Client: The target is a DUF4406 domain-containing protein from an uncultured Selenomonas species, possibly just one domain of it: MKKYYLSHPYTGNETENIASARRKKVMIQASCTDALVINPLDFFLGIDEVLTHAEVMEKAIFLLKDCDAMILCAGWQDSKGCQEEDVYAKENGIGVIPFSKWDMGACS

The starting design is a 69-residue minibinder: MSSSPSSSEIARRLDSYIELYERLKELFVAGGSAGDGDEQERELIQELQRRIRLFARILIEEEEEEEEQ

The two are predicted to dock like this:
């Protein structure tokens, strides 16, 4: 079973970004029933108020490090968190797939 | 070709389908329908999954086109 990490911007438009990330998680998950799509925003809501950015990123990287690939969402160029995740993925041989290039038939 | 719905409109409709899908799954599990209800519930959920995949494909294709410009 494959694990995909969803790298999605959060800061600046939090309500919209949460909704967008949840939607994109379902879009990928619906295309691949034999996979697990991990949206880190699902895990950090409620605790991000008590954690620093670095502490959140440590937990995010803990999730990302064991994924088979990372799905990189639009707006990542202006997102510190997405940029850090992208650097980590590239440095550690985790494939990076732009969300706009996701193949809806990839798991058929 | 006439005007197409915007990406925002498609996303909003997709969000509505996702919400309905999740609520129906919770209701059908909690309700425990038997016989005809189970088949109708399964078919409704499958139809929502098809619509979610259809709208997802549209949104992904539109996003790809926007990024290539």
């Amino acid at each position: 079973m494959k694990k995909y990490y969803l790298s999605h911007p959060y800061t600046g438009n939090e309500t919209e970004n949460i909704a967008s990330a949840r939607r994109k998680k379902v879009m990928i998950q619906a295309s691949c029933t034999d996979a697990l799509v991990i949206n880190p925003l699902d895990f950090f809501l409620g605790i991000d108020e008590v954690l620093t950015h670095a502490e959140v990123m440590e937990k995010a990287i803990f999730l990302l490090k064991d994924c088979d690939a990372m799905i990189l969402c639009a707006g990542w160029q202006d997102s510190k968190g997405c940029q850090e995740e992208d650097v980590y993925a590239k440095e550690n041989g985790i494939g990076v797939i732009p969300f706009s290039k996701w193949d809806m038939g990839a798991c058929s | 070709m006439s005007s197409s719905p915007s990406s925002s409109e498609i996303a909003r409709r997709l969000d509505s389908y996702i919400e309905l899908y999740e609520r129906l799954k919770e209701l059908f599990v909690a309700g425990g329908s038997a016989g005809d209800g189970d088949e109708q519930e399964r078919e409704l959920i499958q139809e929502l999954q098809r619509r979610i995949r259809l709208f997802a494909r549209i949104l992904i294709e539109e996003e790809e086109e926007e990024e290539e410009q």

How does it sit on the target?

Consultant: It has two helices, but the prediction cannot place them on the target with confidence, so there are no reliable contacts to describe. All structures and binding effects here are computed, not measured. This design is our initial baseline, and any mutant that beats the baseline replaces it.

Client: What does p.Ala56Ile + p.Leu59Val do, in the binder's second helix?

Consultant: It is predicted to impair binding. The placement stays uncertain, so contacts offer no explanation. Both new side chains branch close to the backbone, which generally suits a helix less well than alanine or leucine.

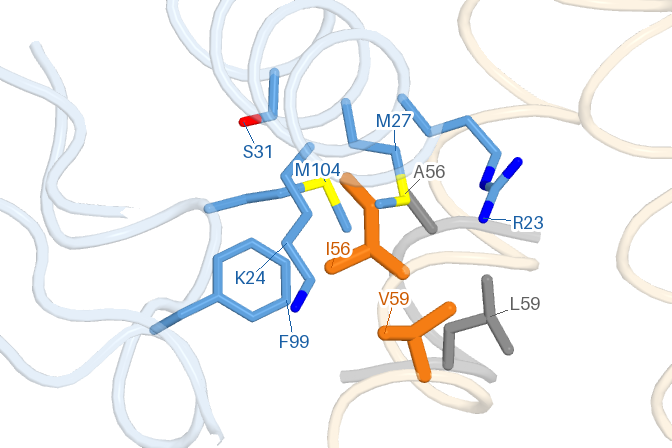
The edits p.Ala56Ile + p.Leu59Val, with old side chains gray, new ones orange, and target residues including Lys24, Met27, Phe99 and Met104 blue. Here and below, any dashes link polar atoms that lie close in one sampled model; some don't hold up in repeat predictions, and the text doesn't count them.

Client: And p.Arg53Glu + p.Glu63Asp, on the same helix?

Consultant: One edit reverses a charge and the other shortens an acidic side chain. The mutant comes out behind in the prediction, with no dependable interface to show why.

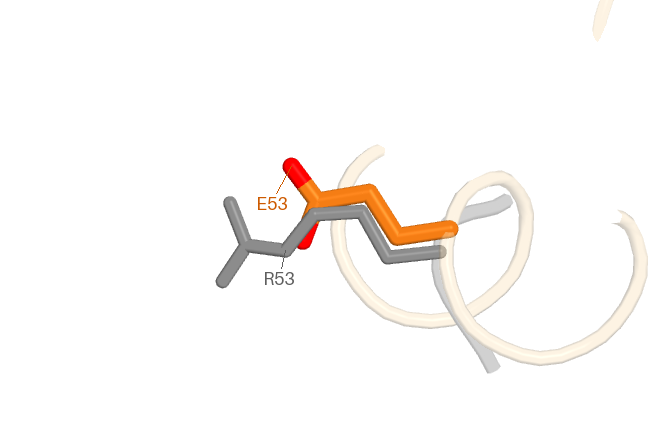
The edit p.Arg53Glu, with the old binder overlaid on the new pose and no target residue near enough to draw.

Client: What about p.Ile60Thr + p.Glu64Tyr?

Consultant: The second helix trades a hydrophobic residue for a smaller polar one, and an acid for an aromatic ring. Together they are expected to hurt. The binder still has no settled position, and their effects cannot be separated.

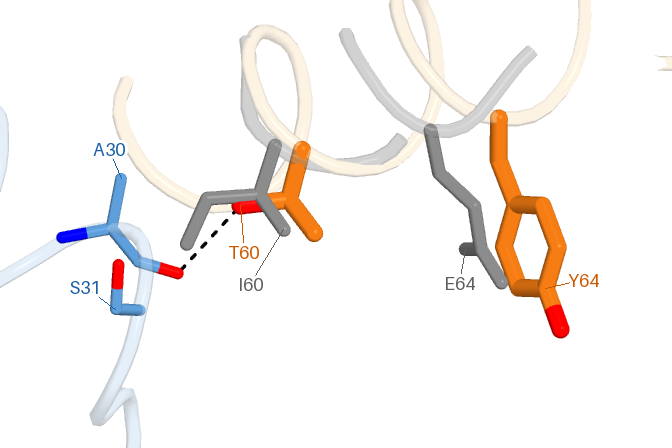
The edits p.Ile60Thr + p.Glu64Tyr near target Ala30 and Ser31, with the old binder overlaid on the new pose.

Client: On the first helix, how does p.Ala11Val + p.Leu14Glu fare?

Consultant: This mutant is expected to be a weaker binder. Replacing leucine with a charge may remove useful hydrophobic surface, though there is no trustworthy pose to check that against.

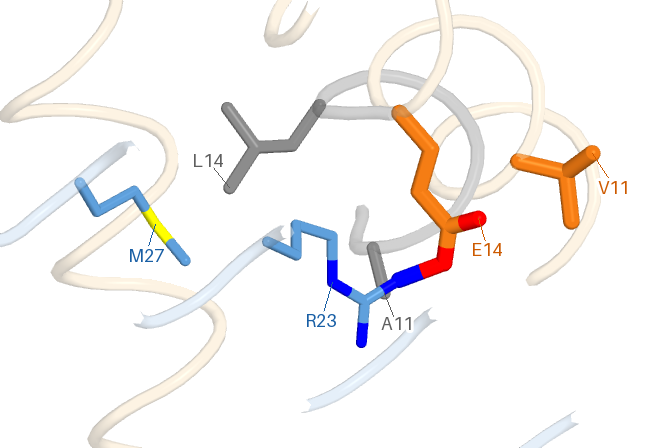
The edits p.Ala11Val + p.Leu14Glu beside target Arg23 and Met27.

Client: What happens with p.Arg53Lys + p.Ala56Arg + p.Glu63Asp + p.Glu64Lys?

Consultant: These make the second helix more positive, and the set is predicted to impair binding. Its placement is again unresolved, leaving the cause unclear. The starting design remains the baseline.

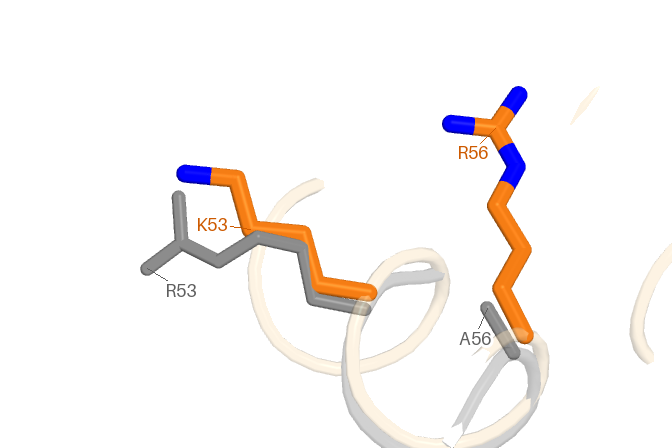
The edits p.Arg53Lys + p.Ala56Arg, with the old binder overlaid on the new pose and no target residue within drawing range.

Client: And p.Glu64Tyr + p.Glu68Asn?

Consultant: This removes two acids near the end of the second helix, neither with a known partner. It comes out ahead in the prediction and becomes the baseline. The binder now has a defined position, with its Tyr64 against target Ser100 and Lys101, while Asn68 makes no lasting contact. The ring plausibly supplies a broad packing surface. However, the same tyrosine lost alongside p.Ile60Thr, so the accompanying edit matters.

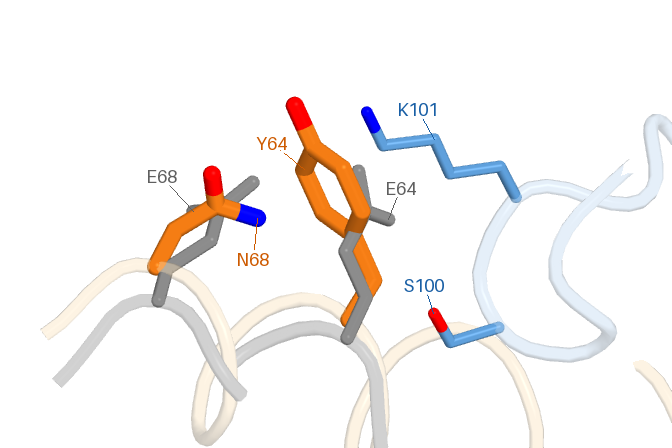
The edits p.Glu64Tyr + p.Glu68Asn with target Ser100 and Lys101.

Client: From there, what does p.Glu22Tyr + p.Arg53Phe do?

Consultant: Binder Glu22, on the first helix, only grazes target Val26, while Arg53 lies against target Ala30 and Met104. Making both aromatic is expected to hurt badly. The defined pose disappears. A rigid ring may fit poorly at position 53, but either edit could be responsible.

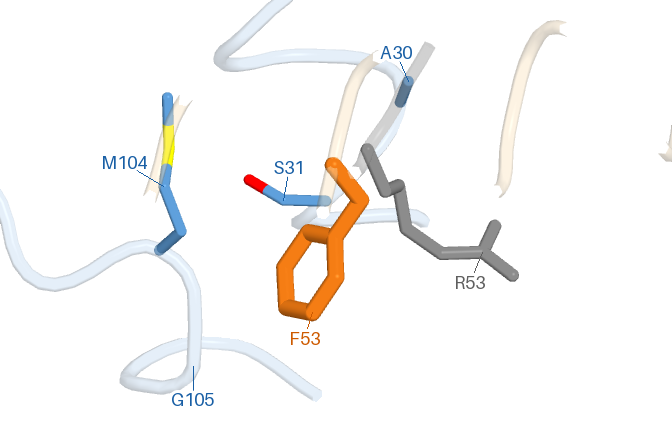
The edit p.Arg53Phe among target Ala30, Ser31, Met104 and Gly105.

Client: How about p.Arg57Met + p.Glu63Gln?

Consultant: On the second helix, Arg57 rests on target Met104 and Glu63 on target Ser100. The mutant comes out far behind in the prediction and can no longer be placed reliably. Both edits remove a charge while keeping a fairly long side chain, which suggests that at least one of those charges matters.

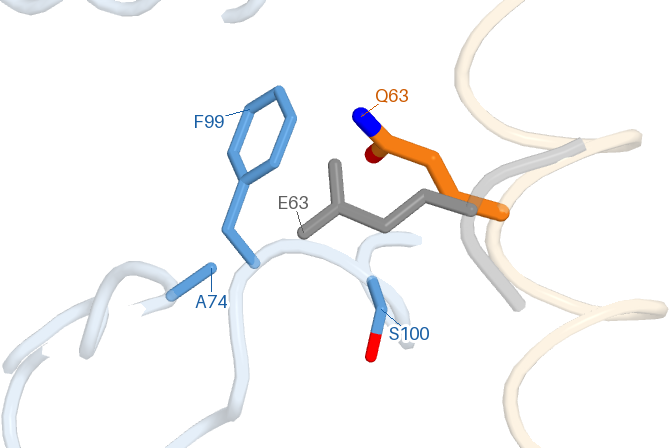
The edit p.Glu63Gln near target Ala74, Phe99 and Ser100.

Client: What of p.Met1Ser + p.Arg53Ile?

Consultant: Binder Met1 sits in a loop without a steady partner, and Arg53 still meets target Ala30 and Met104. The pair is predicted to improve binding, and both edits carry forward. Ser1 stays unengaged, while Ile53 keeps the arginine's neighbours and adds target Ser31. Elsewhere, binder Gln49 gains a hydrogen bond to the backbone of target Ala30, and binder Glu63 a salt bridge with target Lys24. A compact hydrophobic residue probably suits the alanine and methionine patch, consistent with the losing mutants that put glutamate, lysine or phenylalanine at 53.

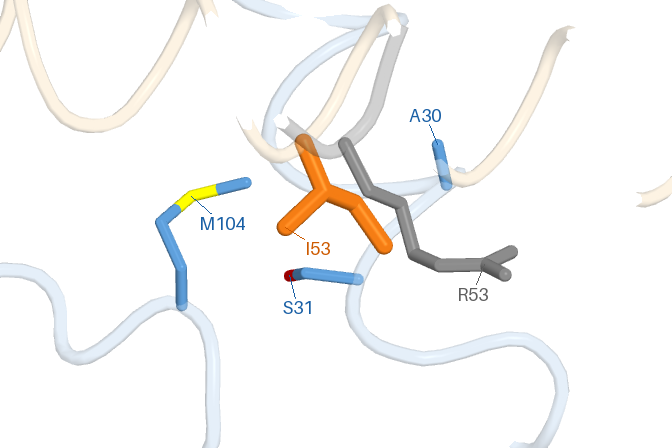
The edit p.Arg53Ile with target Ala30, Ser31 and Met104.

Client: And p.Gln49Trp + p.Arg57Ser?

Consultant: Gln49 makes that backbone hydrogen bond from the second helix, and Arg57 leans on target Met104. This is expected to be a much weaker binder, and its position becomes uncertain. Tryptophan may be too bulky to preserve the bond, or serine too short to reach the methionine.

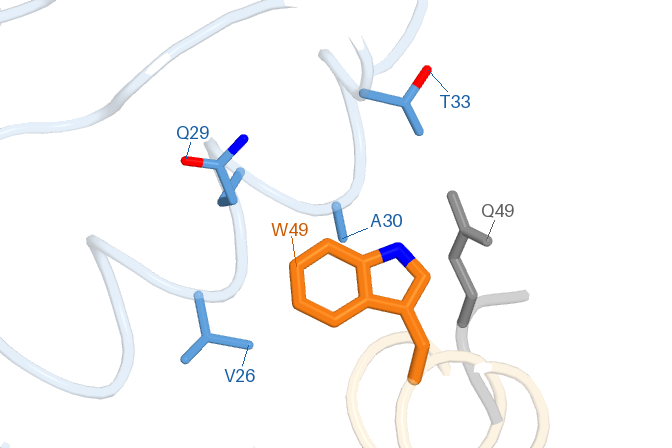
The edit p.Gln49Trp near target Val26, Gln29, Ala30 and Thr33.

Client: What does p.Ser8Arg + p.Leu59Phe give?

Consultant: Ser8, on the first helix, has no stable target contact, and Leu59 just brushes target Arg23 and Met27. The edits are expected to help and join the baseline. Arg8 remains free, but Phe59 settles against target Lys24, Met27 and Phe99. Binder Ala11 also picks up target Arg23, while binder Ile60 loses touch with Met27. The larger ring likely fills space that leucine leaves open, which also fits the earlier loss involving the smaller valine.

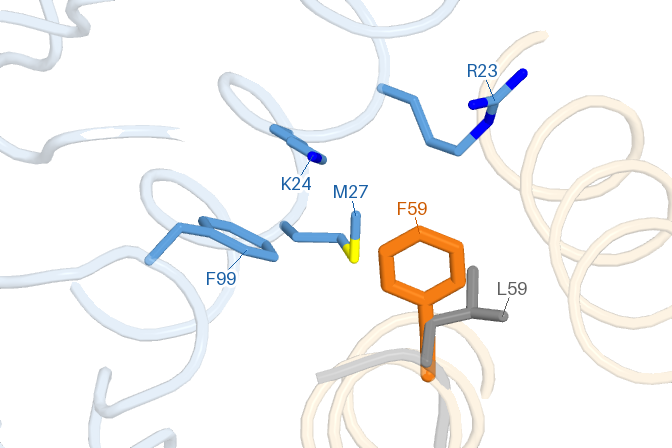
The edit p.Leu59Phe among target Arg23, Lys24, Met27 and Phe99.

Client: How does p.Ala56Glu + p.Ile60Met compare?

Consultant: Binder Ala56 nestles against target Met27 and Met104, and Ile60 against target Phe99, Ser100 and Met104. The change is predicted to impair binding severely, and no reliable pose survives. Burying an acid between methionines is a likely cost, and flexible methionine may not reproduce isoleucine's fit. Mutants with isoleucine or arginine at 56 also lost, so room there may be limited.

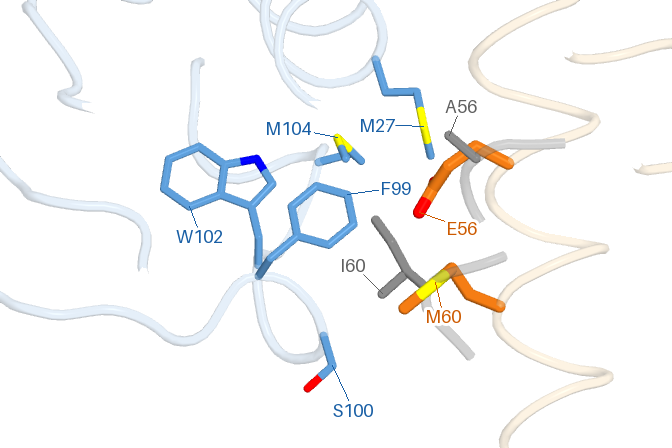
The edits p.Ala56Glu + p.Ile60Met with target Met27, Phe99, Ser100, Trp102 and Met104.

Client: What about p.Ala11Val + p.Arg23Lys, both on the first helix?

Consultant: Ala11 touches the target's Arg23, whereas the binder's own Arg23 has no consistent target partner. The mutant comes out ahead in the prediction and is the new baseline. Val11 meets the same target arginine, and binder Lys23 remains unengaged, so the contacts do not really explain the gain. Valine's presence here does point to p.Leu14Glu as the likelier culprit in its earlier pairing, though the surrounding design differs.

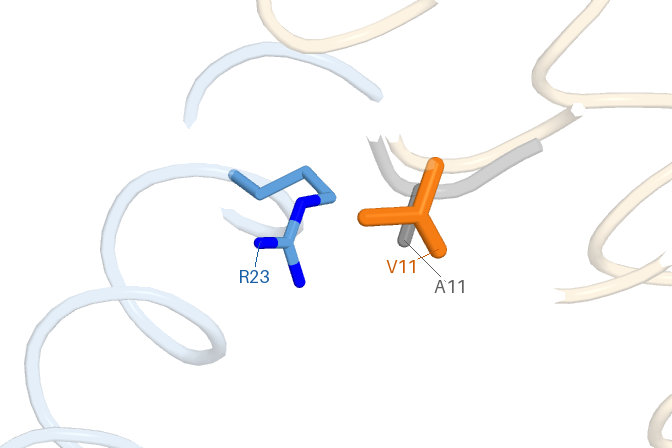
The edit p.Ala11Val beside target Arg23.

Client: And p.Leu14Tyr + p.Arg57Lys?

Consultant: Binder Leu14 lies across target Arg23 and Met27, and Arg57 against target Met104. The pair is expected to hurt greatly, leaving the binder without a clear position. Tyrosine may be too large or polar for the leucine's site. Lysine preserves the charge at 57, so any harm from that edit would suggest that arginine's shape or reach matters.

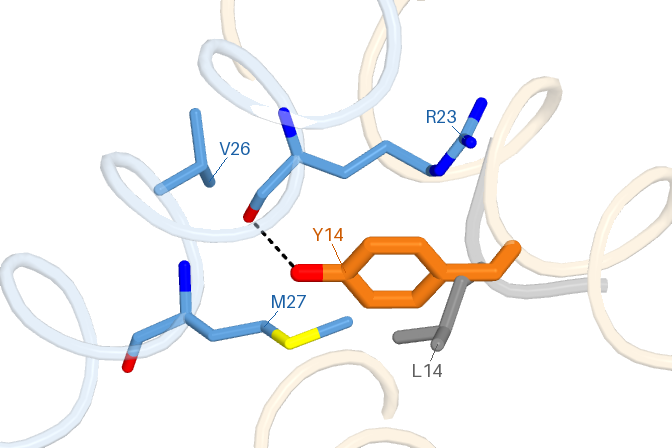
The edit p.Leu14Tyr near target Arg23, Val26 and Met27.

Client: What happens with p.Tyr17Asn + p.Phe28Ala + p.Val29Ala + p.Gln49Arg?

Consultant: The three first-helix residues have no persistent target contact, while Gln49 bonds to the backbone of target Ala30. This mutant is expected to be a stronger binder, and all four edits are kept. Arg49 retains the hydrogen bond and also lies along target Ala30 and Thr33, and binder Ile52 now reaches target Val26. Asn17, Ala28 and Ala29 stay out of the interface. Arginine's long, flexible chain may combine packing and bonding where tryptophan cannot, although its contribution is not isolated.

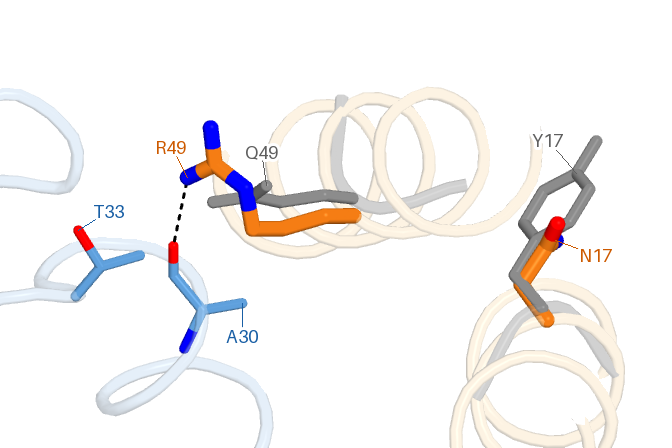
The edits p.Tyr17Asn + p.Gln49Arg with target Ala30 and Thr33.

Client: How does p.Val11Phe + p.Ile52Leu fare?

Consultant: In this baseline, Val11 only skims target Arg23, and Ile52, on the second helix, rests on target Val26. The mutant comes out far behind in the prediction. Phe11 finds no steady partner, and Leu52 contacts target Met27 and Ala30 instead of Val26. The ring may not fit beside the arginine, or leucine's different branching may disturb the packing.

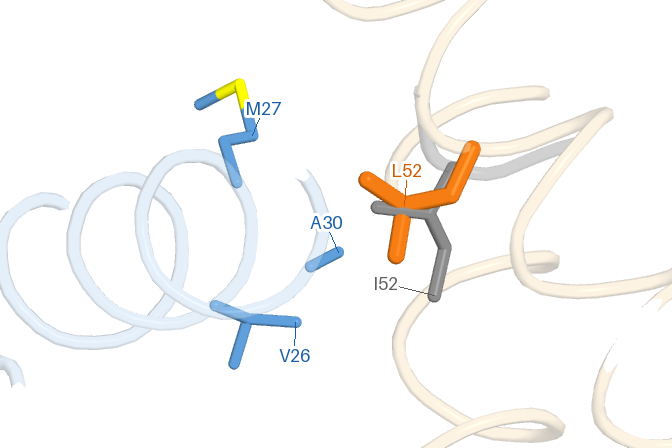
The edit p.Ile52Leu among target Val26, Met27 and Ala30.

Client: Which design is best overall?

Consultant: The baseline that introduces Arg49. It is expected to be a far stronger binder than the start, and its modelled interface is confident. It carries p.Met1Ser + p.Ser8Arg + p.Ala11Val + p.Tyr17Asn + p.Arg23Lys + p.Phe28Ala + p.Val29Ala + p.Gln49Arg + p.Arg53Ile + p.Leu59Phe + p.Glu64Tyr + p.Glu68Asn.

Its sequence is: SSSSPSSREIVRRLDSNIELYEKLKELAAAGGSAGDGDEQERELIQELRRRIILFARIFIEEEYEEENQ

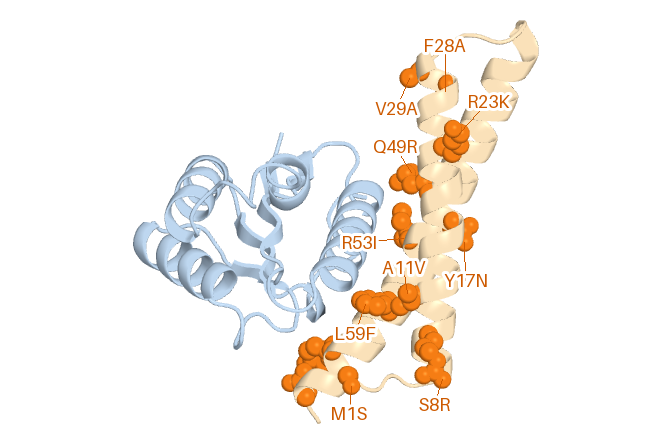
The whole final complex, with the target pale blue, the binder pale orange, and side chains that differ from the start as orange spheres.

Client: So what does this target want from a binder?

Consultant: The predictions favor a closely fitted hydrophobic face over target Met27, Ala30, Phe99 and Met104. The binder's second helix supplies it through compact Ile53, small Ala56, aromatic Phe59 and branched Ile60, with Arg57 flanking target Met104 and Ile52 on target Val26. From the first helix, Leu14, Ile18 and Tyr21 cover the target's Arg23, Val26 and Met27 patch.

Polar contacts surround that face. Binder Asp15 and Glu63 form salt bridges with target Arg23 and Lys24, respectively. At one end, binder Arg49 bonds to the backbone of target Ala30. At the other, binder Glu67 hydrogen-bonds to target Ser100, and Tyr64 lies over that serine and target Lys101.

The predictions disfavor mutants with bulk or charge at binder position 56, a charge or ring at 53, large rings at 11, 14 or 49, an acid at 14, or replacements for Ile52, Arg57, Ile60 and Glu63, even conservative ones. Because every mutant combines edits, each of these single-position preferences remains an inference.